The target is a polymerase nucleotidyl transferase domain-containing protein from Candidatus Glassbacteria.

Target sequence, possibly a single domain: MDNRIKRVLAELKVKLTQQYGARLQGVYLFGSYARNEADEESDVDILVVLDRVESYSEAINRSSEAISEISLKYGLTISRVFSTDKQWREDPTLFFLNVREEAIPV

Starting nanobody, numbered sequentially along the chain: QVQLVESGGALVQPGGSLRLSCAASGFTSDILVDRWYRQAPGKEREWVAGMIADDGDTSYEDSVKGRFTISRDDARNTVYLQMNSLKPEDTAVYYCNVWDDEDYWGQGTQVTVSS

Co-folded model of the target and the binder:
Amino acid sequence: MDNRIKRVLAELKVKLTQQYGARLQGVYLFGSYARNEADEESDVDILVVLDRVESYSEAINRSSEAISEISLKYGLTISRVFSTDKQWREDPTLFFLNVREEAIPV
Amino acid sequence: QVQLVESGGALVQPGGSLRLSCAASGFTSDILVDRWYRQAPGKEREWVAGMIADDGDTSYEDSVKGRFTISRDDARNTVYLQMNSLKPEDTAVYYCNVWDDEDYWGQGTQVTVSS
Repeated sequence: MDNRIKRVLAELKVKLTQQYGARLQGVYLFGSYARNEADEESDVDILVVLDRVESYSEAINRSSEAISEISLKYGLTISRVFSTDKQWREDPTLFFLNVREEAIPV
Repeated sequence: QVQLVESGGALVQPGGSLRLSCAASGFTSDILVDRWYRQAPGKEREWVAGMIADDGDTSYEDSVKGRFTISRDDARNTVYLQMNSLKPEDTAVYYCNVWDDEDYWGQGTQVTVSS
């Protein structure tokens, strides 16, 4: 994995851990960076696993400042998807089947 | 071969201090993410502190802020966790973690805070 991306993921994990505290169950890299297929225009795709997601928009809003700060600092786009631990482990949709096959824990 | 070895865990009274060490070997990357986790009996492993070796940026779980300090001695490839003002709720097995594309874990060191 490229050193710039490692730094991005390290900073993301720190910021998200601070924002969500005990709610944060995991952070996973997926998509083209996880498959080693990314180019300069690829998003950094992360799955943020929380103990619960009662409001998807609240989860988005809570992380927006941290995501924007890191995205600006490194000149790249960070795309985030939220799920519960149950969805991460058990959701049978194609999205989660694919993410579980390629995900790199952060 | 990558190896992490924790040390420094002990039985200590509330208000006491301990310094944990994590000796690392076998890493070749210039950018490592160093972390400490802990696991109390019957609980999930939880993150305690982290730092990026490249720039020394540190962060802490809220309940340990101001009491715990993570640091690194690059010459010795060793990560420390200085724990001050220890409380009974800090009782746990403490794990050293290094992330370098994947997670590497030590075997853990027991910290017990009891009168």

Nothing here has been tested at the bench, so all structures and effects on binding are a model's predictions.

## Step 1: p.Asp103Asn

The binder's CDR3 edit p.Asp103Asn comes out ahead in the prediction and enters the baseline. Aspartate only grazes target Pro105, while asparagine grazes both Pro105 and Val106. A neutral amide may suit these nonpolar neighbours better than a charge, though such light contacts are thin evidence.

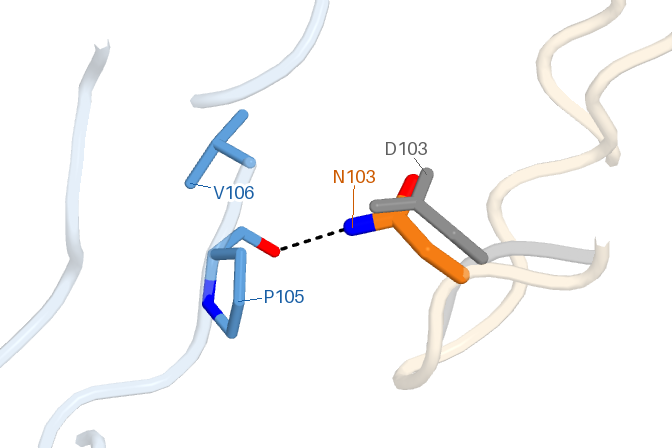
p.Asp103Asn beside target Pro105 and Val106, with the old side chain gray, the new one orange and target residues blue. These views use one predicted model apiece and draw its polar contacts as dashes; the discussion ignores those that don't recur across predictions.

## Step 2: p.Ile52Leu and p.Asp55Thr

With p.Ile52Leu and p.Asp55Thr in CDR2, the nanobody is far less likely to bind, by the model. In the baseline, Ile52 rests against target Ala10 and Asp55 forms a salt bridge with target Arg7. The variant cannot be placed reliably. Threonine lacks the charge for that bridge, but leucine's different branching could also matter.

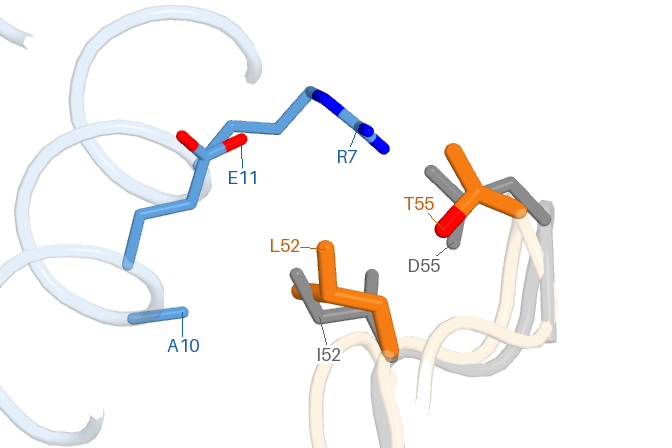
p.Ile52Leu and p.Asp55Thr laid onto the earlier pose, near target Arg7, Ala10 and Glu11.

## Step 3: p.Asp55Thr and p.Ser59Thr

Pairing p.Asp55Thr with p.Ser59Thr puts the design far behind in the prediction. The binding position becomes uncertain, leaving no way to tell whether Thr59 keeps serine's contact with target Val14. Suspicion falls on the edit shared with step 2, which removes a partner of target Arg7.

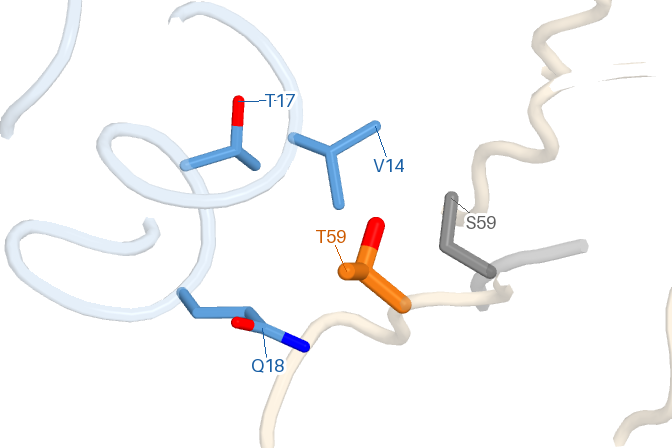
p.Ser59Thr with target Val14, Thr17 and Gln18.

## Step 4: p.Asp30Ala and p.Asp100Asn

Binding is much less likely, by the model, after p.Asp30Ala and p.Asp100Asn, and no dependable pose emerges. Asp30 in CDR1 has no lasting target contact, whereas Asp100 in CDR3 forms a salt bridge with target Lys6. Neutralizing Asp100 is the likelier cause, although the edits are not separated.

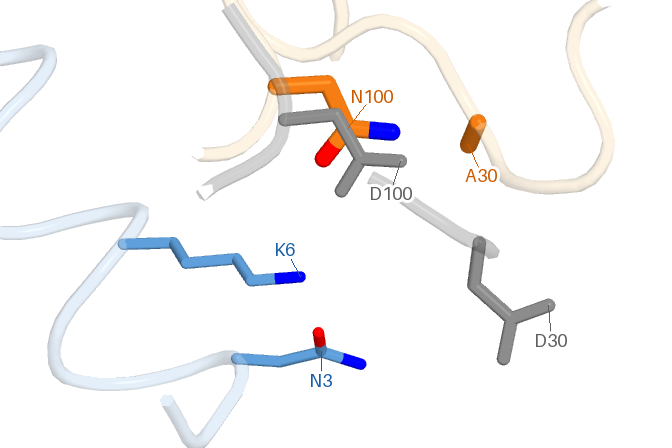
p.Asp100Asn and p.Asp30Ala with target Asn3 and Lys6.

## Step 5: p.Ile52Glu

On its own, p.Ile52Glu falls far behind in the prediction. The model can no longer settle on a placement. Isoleucine covers the methyl group of target Ala10, and a carboxylate there would probably be partly shielded from water, uncomfortably near target Glu11.

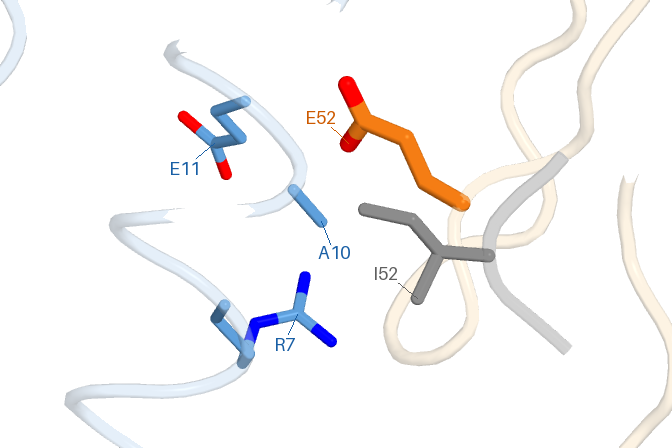
p.Ile52Glu laid onto the earlier pose, near target Arg7, Ala10 and Glu11.

## Step 6: p.Arg35Trp and p.Trp99Phe

Together, p.Arg35Trp and p.Trp99Phe come out behind in the prediction. In CDR1, Trp35 replaces a like-charge encounter with target Lys13 by packing against Lys13 and Val14, and binder Tyr37 gains a hydrogen bond to that lysine.

The cost seems to lie in CDR3. Trp99 contacts target Met1, Lys6, Leu9 and Val106 and hydrogen-bonds to the Pro105 backbone. Phenylalanine, smaller and without the ring NH, reaches only target Leu9 and Ile104.

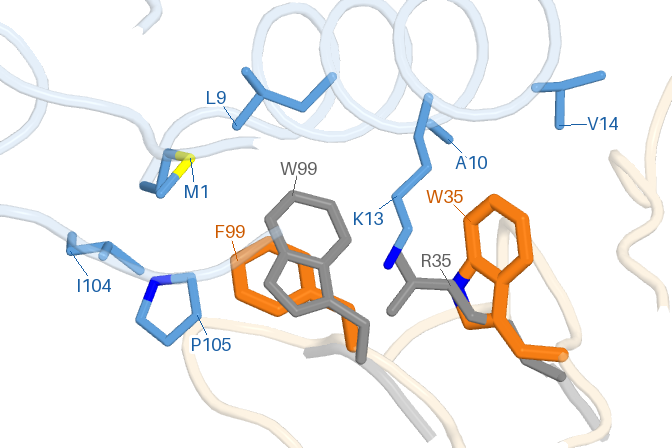
p.Trp99Phe and p.Arg35Trp among target residues including Leu9, Lys13, Val14, Ile104 and Pro105.

## Step 7: p.Asp55Thr

Taken alone, p.Asp55Thr leaves the nanobody far less likely to bind, by the model, and without a trustworthy pose. This edit is therefore enough to account for steps 2 and 3, and their other edits remain unjudged. The natural inference is that the salt bridge to target Arg7 anchors CDR2.

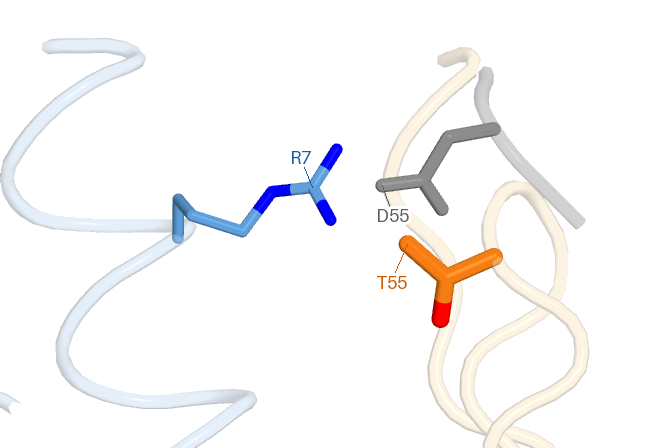
p.Asp55Thr beside target Arg7.

## Step 8: p.Ile31Tyr

The prediction for p.Ile31Tyr is about level with the baseline, so isoleucine stays. Neither side chain holds a consistent target contact at this CDR1 position, which presumably explains why a larger ring makes so little difference.

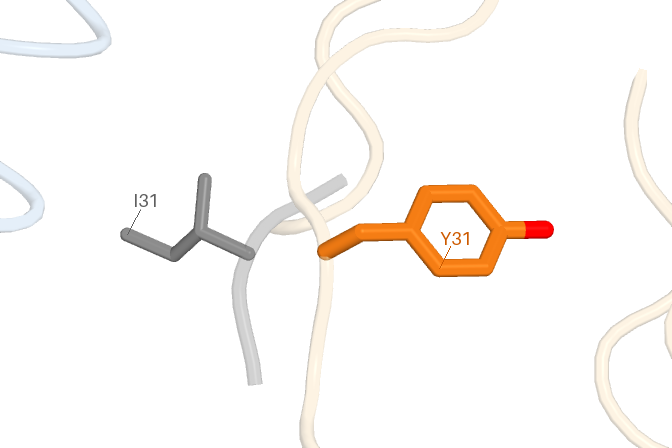
p.Ile31Tyr, with the old binder laid onto the new pose and no target residue close enough to draw.

## Step 9: p.Arg35Trp and p.Asp100Tyr

The combination of p.Arg35Trp and p.Asp100Tyr lands far behind in the prediction. Trp35 again lies against target Lys13 and Val14, but Tyr100 only brushes target Lys6, where aspartate made a salt bridge. CDR2 suffers too, as Ile52 loses target Ala10 and Asp55 loses target Arg7. Either edit could be shifting the fit.

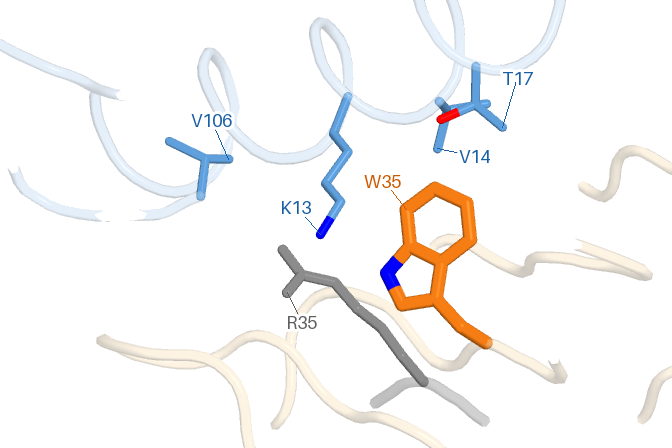
p.Arg35Trp with target Lys13, Val14, Thr17 and Val106.

## Step 10: p.Asp30Glu and p.Ser59Phe

With p.Asp30Glu and p.Ser59Phe, binding is about as likely as before, by the model, and neither is kept. Glu30 just reaches target Asn3, where aspartate had no stable contact. Phe59 meets target Val14 as serine does, so the added bulk finds no new partner.

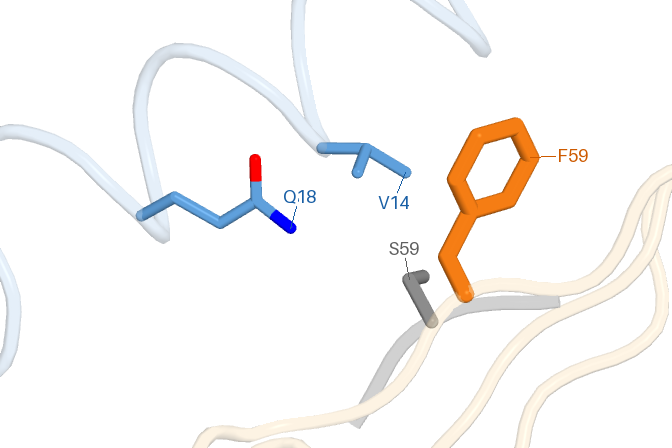
p.Ser59Phe beside target Val14 and Gln18.

## Step 11: p.Ala53Ser and p.Asp101Glu

The design carrying p.Ala53Ser and p.Asp101Glu comes out ahead in the prediction and becomes the baseline. Position 53 in CDR2 makes no regular target contact either way. In CDR3, Asp101 touches target Met1 and forms a salt bridge with target Lys6. Glu101 instead lies against both and hydrogen-bonds to the Met1 backbone. Its extra methylene may improve the fit, but Ser53 could contribute indirectly.

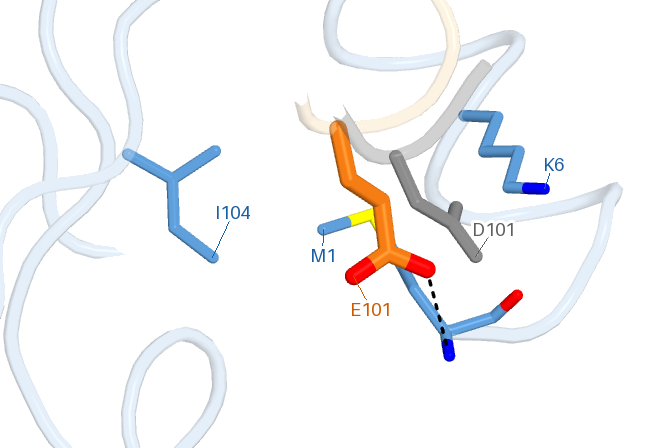
p.Asp101Glu with target Met1, Lys6 and Ile104.

## Step 12: p.Leu32Ile and p.Asp54Leu

After p.Leu32Ile and p.Asp54Leu, the nanobody is much less likely to bind, by the model. Leu32 in CDR1 nestles against target Asn3 and Lys6, contacts that the β-branched isoleucine fails to hold. Leu54 leans on target Arg7, which aspartate only skimmed, but removes a negative charge beside it. Binder Glu101 also loses its hydrogen bond to target Met1.

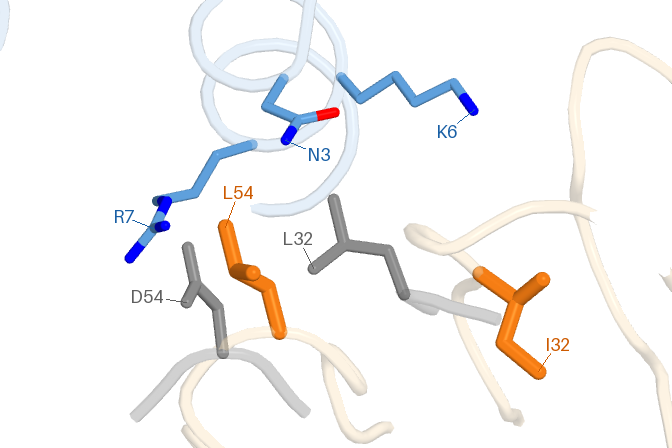
p.Leu32Ile and p.Asp54Leu with target Asn3, Lys6 and Arg7.

## Step 13: p.Leu32Gly and p.Asp54Lys

The edits p.Leu32Gly and p.Asp54Lys drop the design far behind in the prediction, with its placement unresolved. Glycine has no side chain to offer target Asn3 and Lys6, and lysine brings a positive charge toward target Arg7. Either could be responsible.

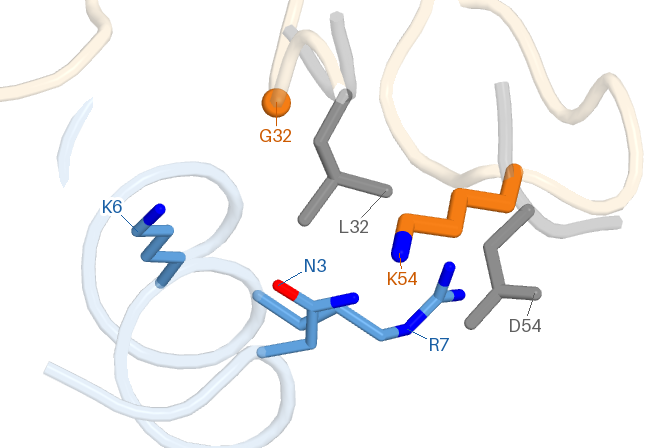
p.Leu32Gly and p.Asp54Lys laid onto the earlier pose, near target Asn3, Lys6 and Arg7.

## Step 14: p.Asp34Asn and p.Glu101Gln

Adding p.Asp34Asn and p.Glu101Gln makes binding more likely, by the model, and both join the baseline. Position 34 in CDR1 has no persistent target contact before or after. Gln101 keeps the packing against target Met1 and Lys6 but gives up the backbone hydrogen bond. The contacts do not explain the gain, though they suggest position 101 can do without a charge.

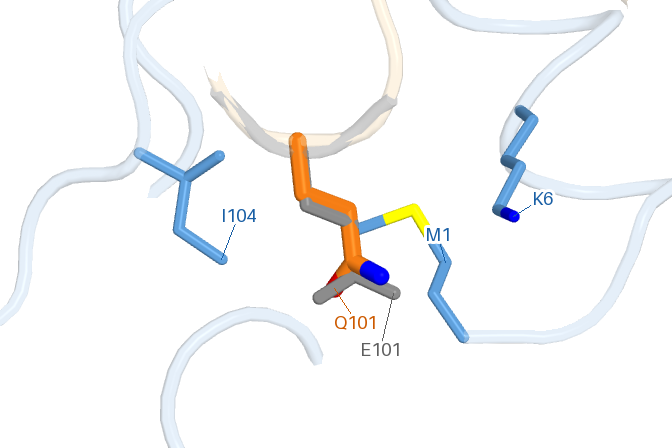
p.Glu101Gln with target Met1, Lys6 and Ile104.

## Step 15: p.Leu32Tyr and p.Asp100Glu

Far behind in the prediction is where p.Leu32Tyr and p.Asp100Glu leave the design, and its pose is uncertain. Both original residues engage target Lys6, Leu32 by packing and Asp100 by a salt bridge. Enlarging the two at once may crowd that lysine.

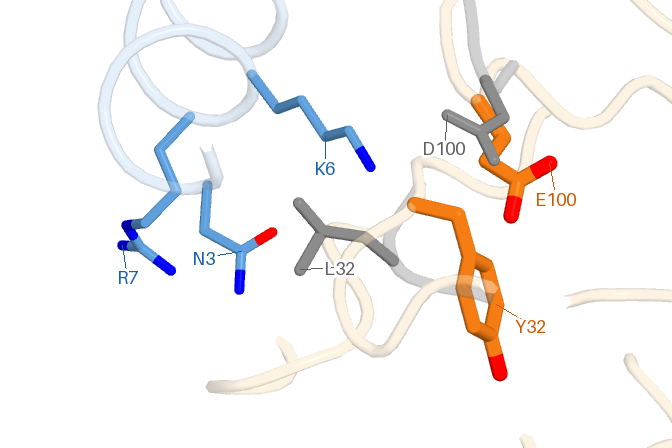
p.Leu32Tyr and p.Asp100Glu with target Asn3, Lys6 and Arg7.

## Step 16: p.Asp55Gln and p.Trp99Met

A nanobody with p.Asp55Gln and p.Trp99Met is far less likely to bind, by the model, which finds no convincing placement. Glutamine cannot form the salt bridge to target Arg7. Methionine lacks both the broad ring that covers target Lys6, Leu9 and Val106 and the donor for the Pro105 backbone. Their separate costs are unknown.

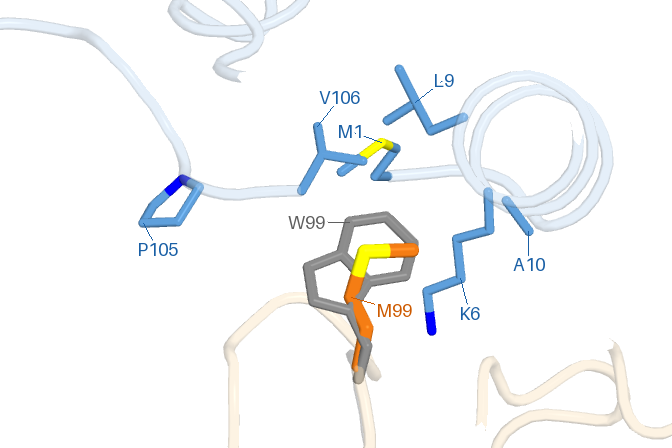
p.Trp99Met among target residues including Lys6, Leu9, Pro105 and Val106.

## Step 17: p.Asp100Glu

By itself, p.Asp100Glu comes out behind in the prediction. The salt bridge with target Lys6 survives, so charge is apparently not enough, and the shorter aspartate may hold it in better geometry. The setback is milder than in step 15, implying that Tyr32 added to that loss.

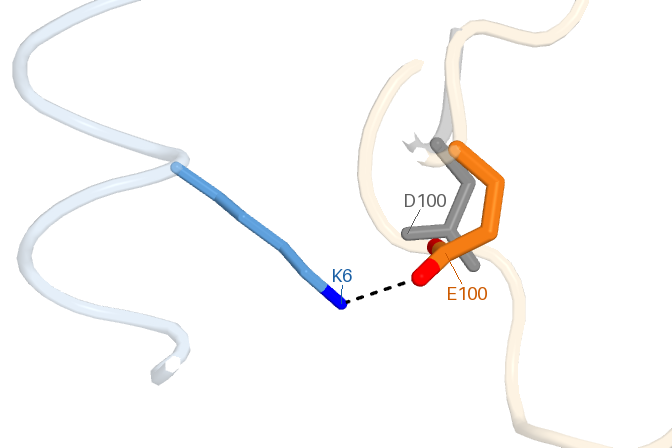
p.Asp100Glu beside target Lys6.

## Step 18: p.Asp55Arg

The charge reversal p.Asp55Arg makes binding much less likely, by the model. No reliable pose remains, as might be expected when a salt bridge to target Arg7 gives way to two positive groups side by side.

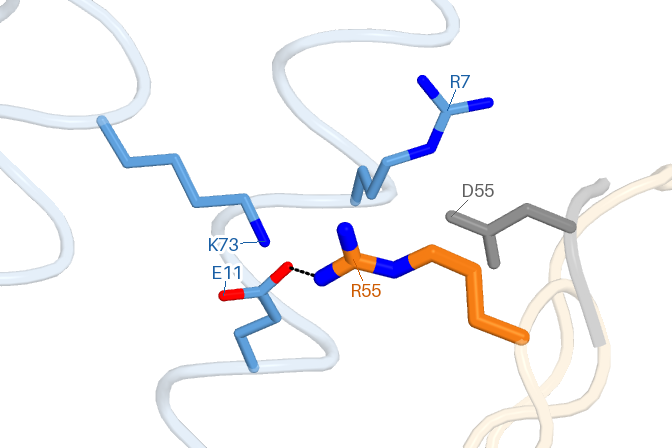
p.Asp55Arg with target Arg7, Glu11 and Lys73.

## Step 19: p.Leu32Lys and p.Asp55Asn

With p.Leu32Lys and p.Asp55Asn, the design trails far behind in the prediction. It adopts a different pose, where neither new residue keeps a target contact. Lys32 may be repelled by target Lys6, against which leucine sat, and Asn55 retains aspartate's shape without the charge that pairs with target Arg7.

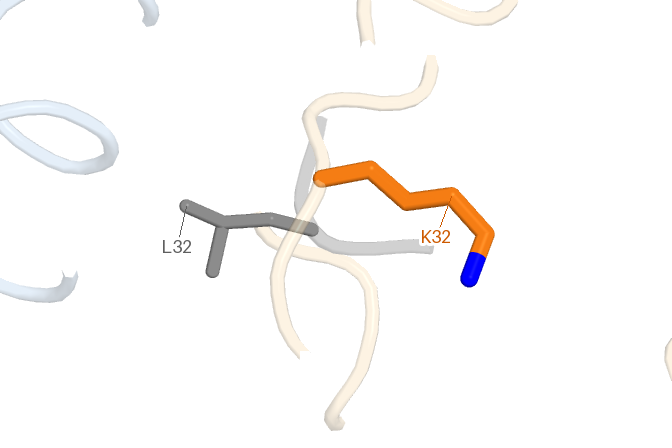
p.Leu32Lys, with the old binder laid onto the new pose and no target residue close enough to draw.

## What the predictions favor

The best design is the baseline from step 14, carrying p.Asp34Asn, p.Ala53Ser, p.Asp101Gln and p.Asp103Asn. It comes out far ahead of the start in the prediction, with a confidently modelled interface.

Final sequence: QVQLVESGGALVQPGGSLRLSCAASGFTSDILVNRWYRQAPGKEREWVAGMISDDGDTSYEDSVKGRFTISRDDARNTVYLQMNSLKPEDTAVYYCNVWDQENYWGQGTQVTVSS

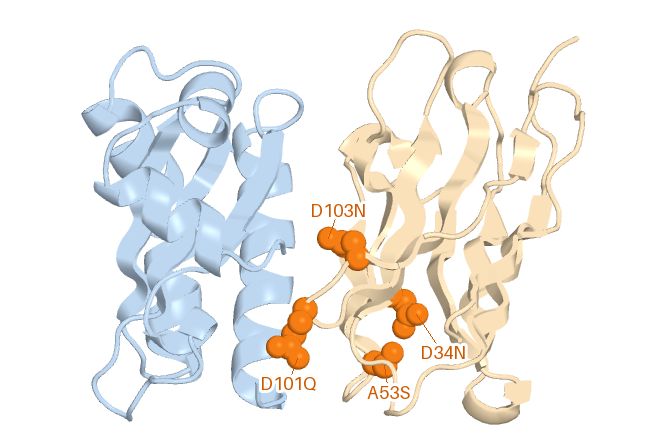
The final complex, with the target pale blue, the binder pale orange and side chains that differ from the start as orange spheres.

The predictions favor short acidic side chains facing target Lys6 and Arg7. Binder Asp100 pairs with Lys6, and even glutamate does less well. Binder Asp55 pairs with Arg7, joined in the final model by Asp54 and Asp57, and every design replacing it falls far behind.

Around those charges, the model favors nonpolar packing: binder Leu32 against target Asn3 and Lys6, Val33 and Ile52 against Ala10, and framework Trp47 against Val14 and Thr17. Binder Trp99 supplies a broad ring and a hydrogen bond to the target backbone at Pro105. The cases for Leu32 and Trp99 rest on contacts and paired edits.

Neutral amides suit binder positions 101 and 103 in these predictions, while added bulk at 31 or 59 brings no evident gain. Binder Arg35 remains near the like-charged target Lys13, but its replacement is never tested alone. The main things to avoid are losing the charge at 55, altering Asp100, putting an acid at 52 and, more tentatively, reshaping Leu32 or shrinking Trp99.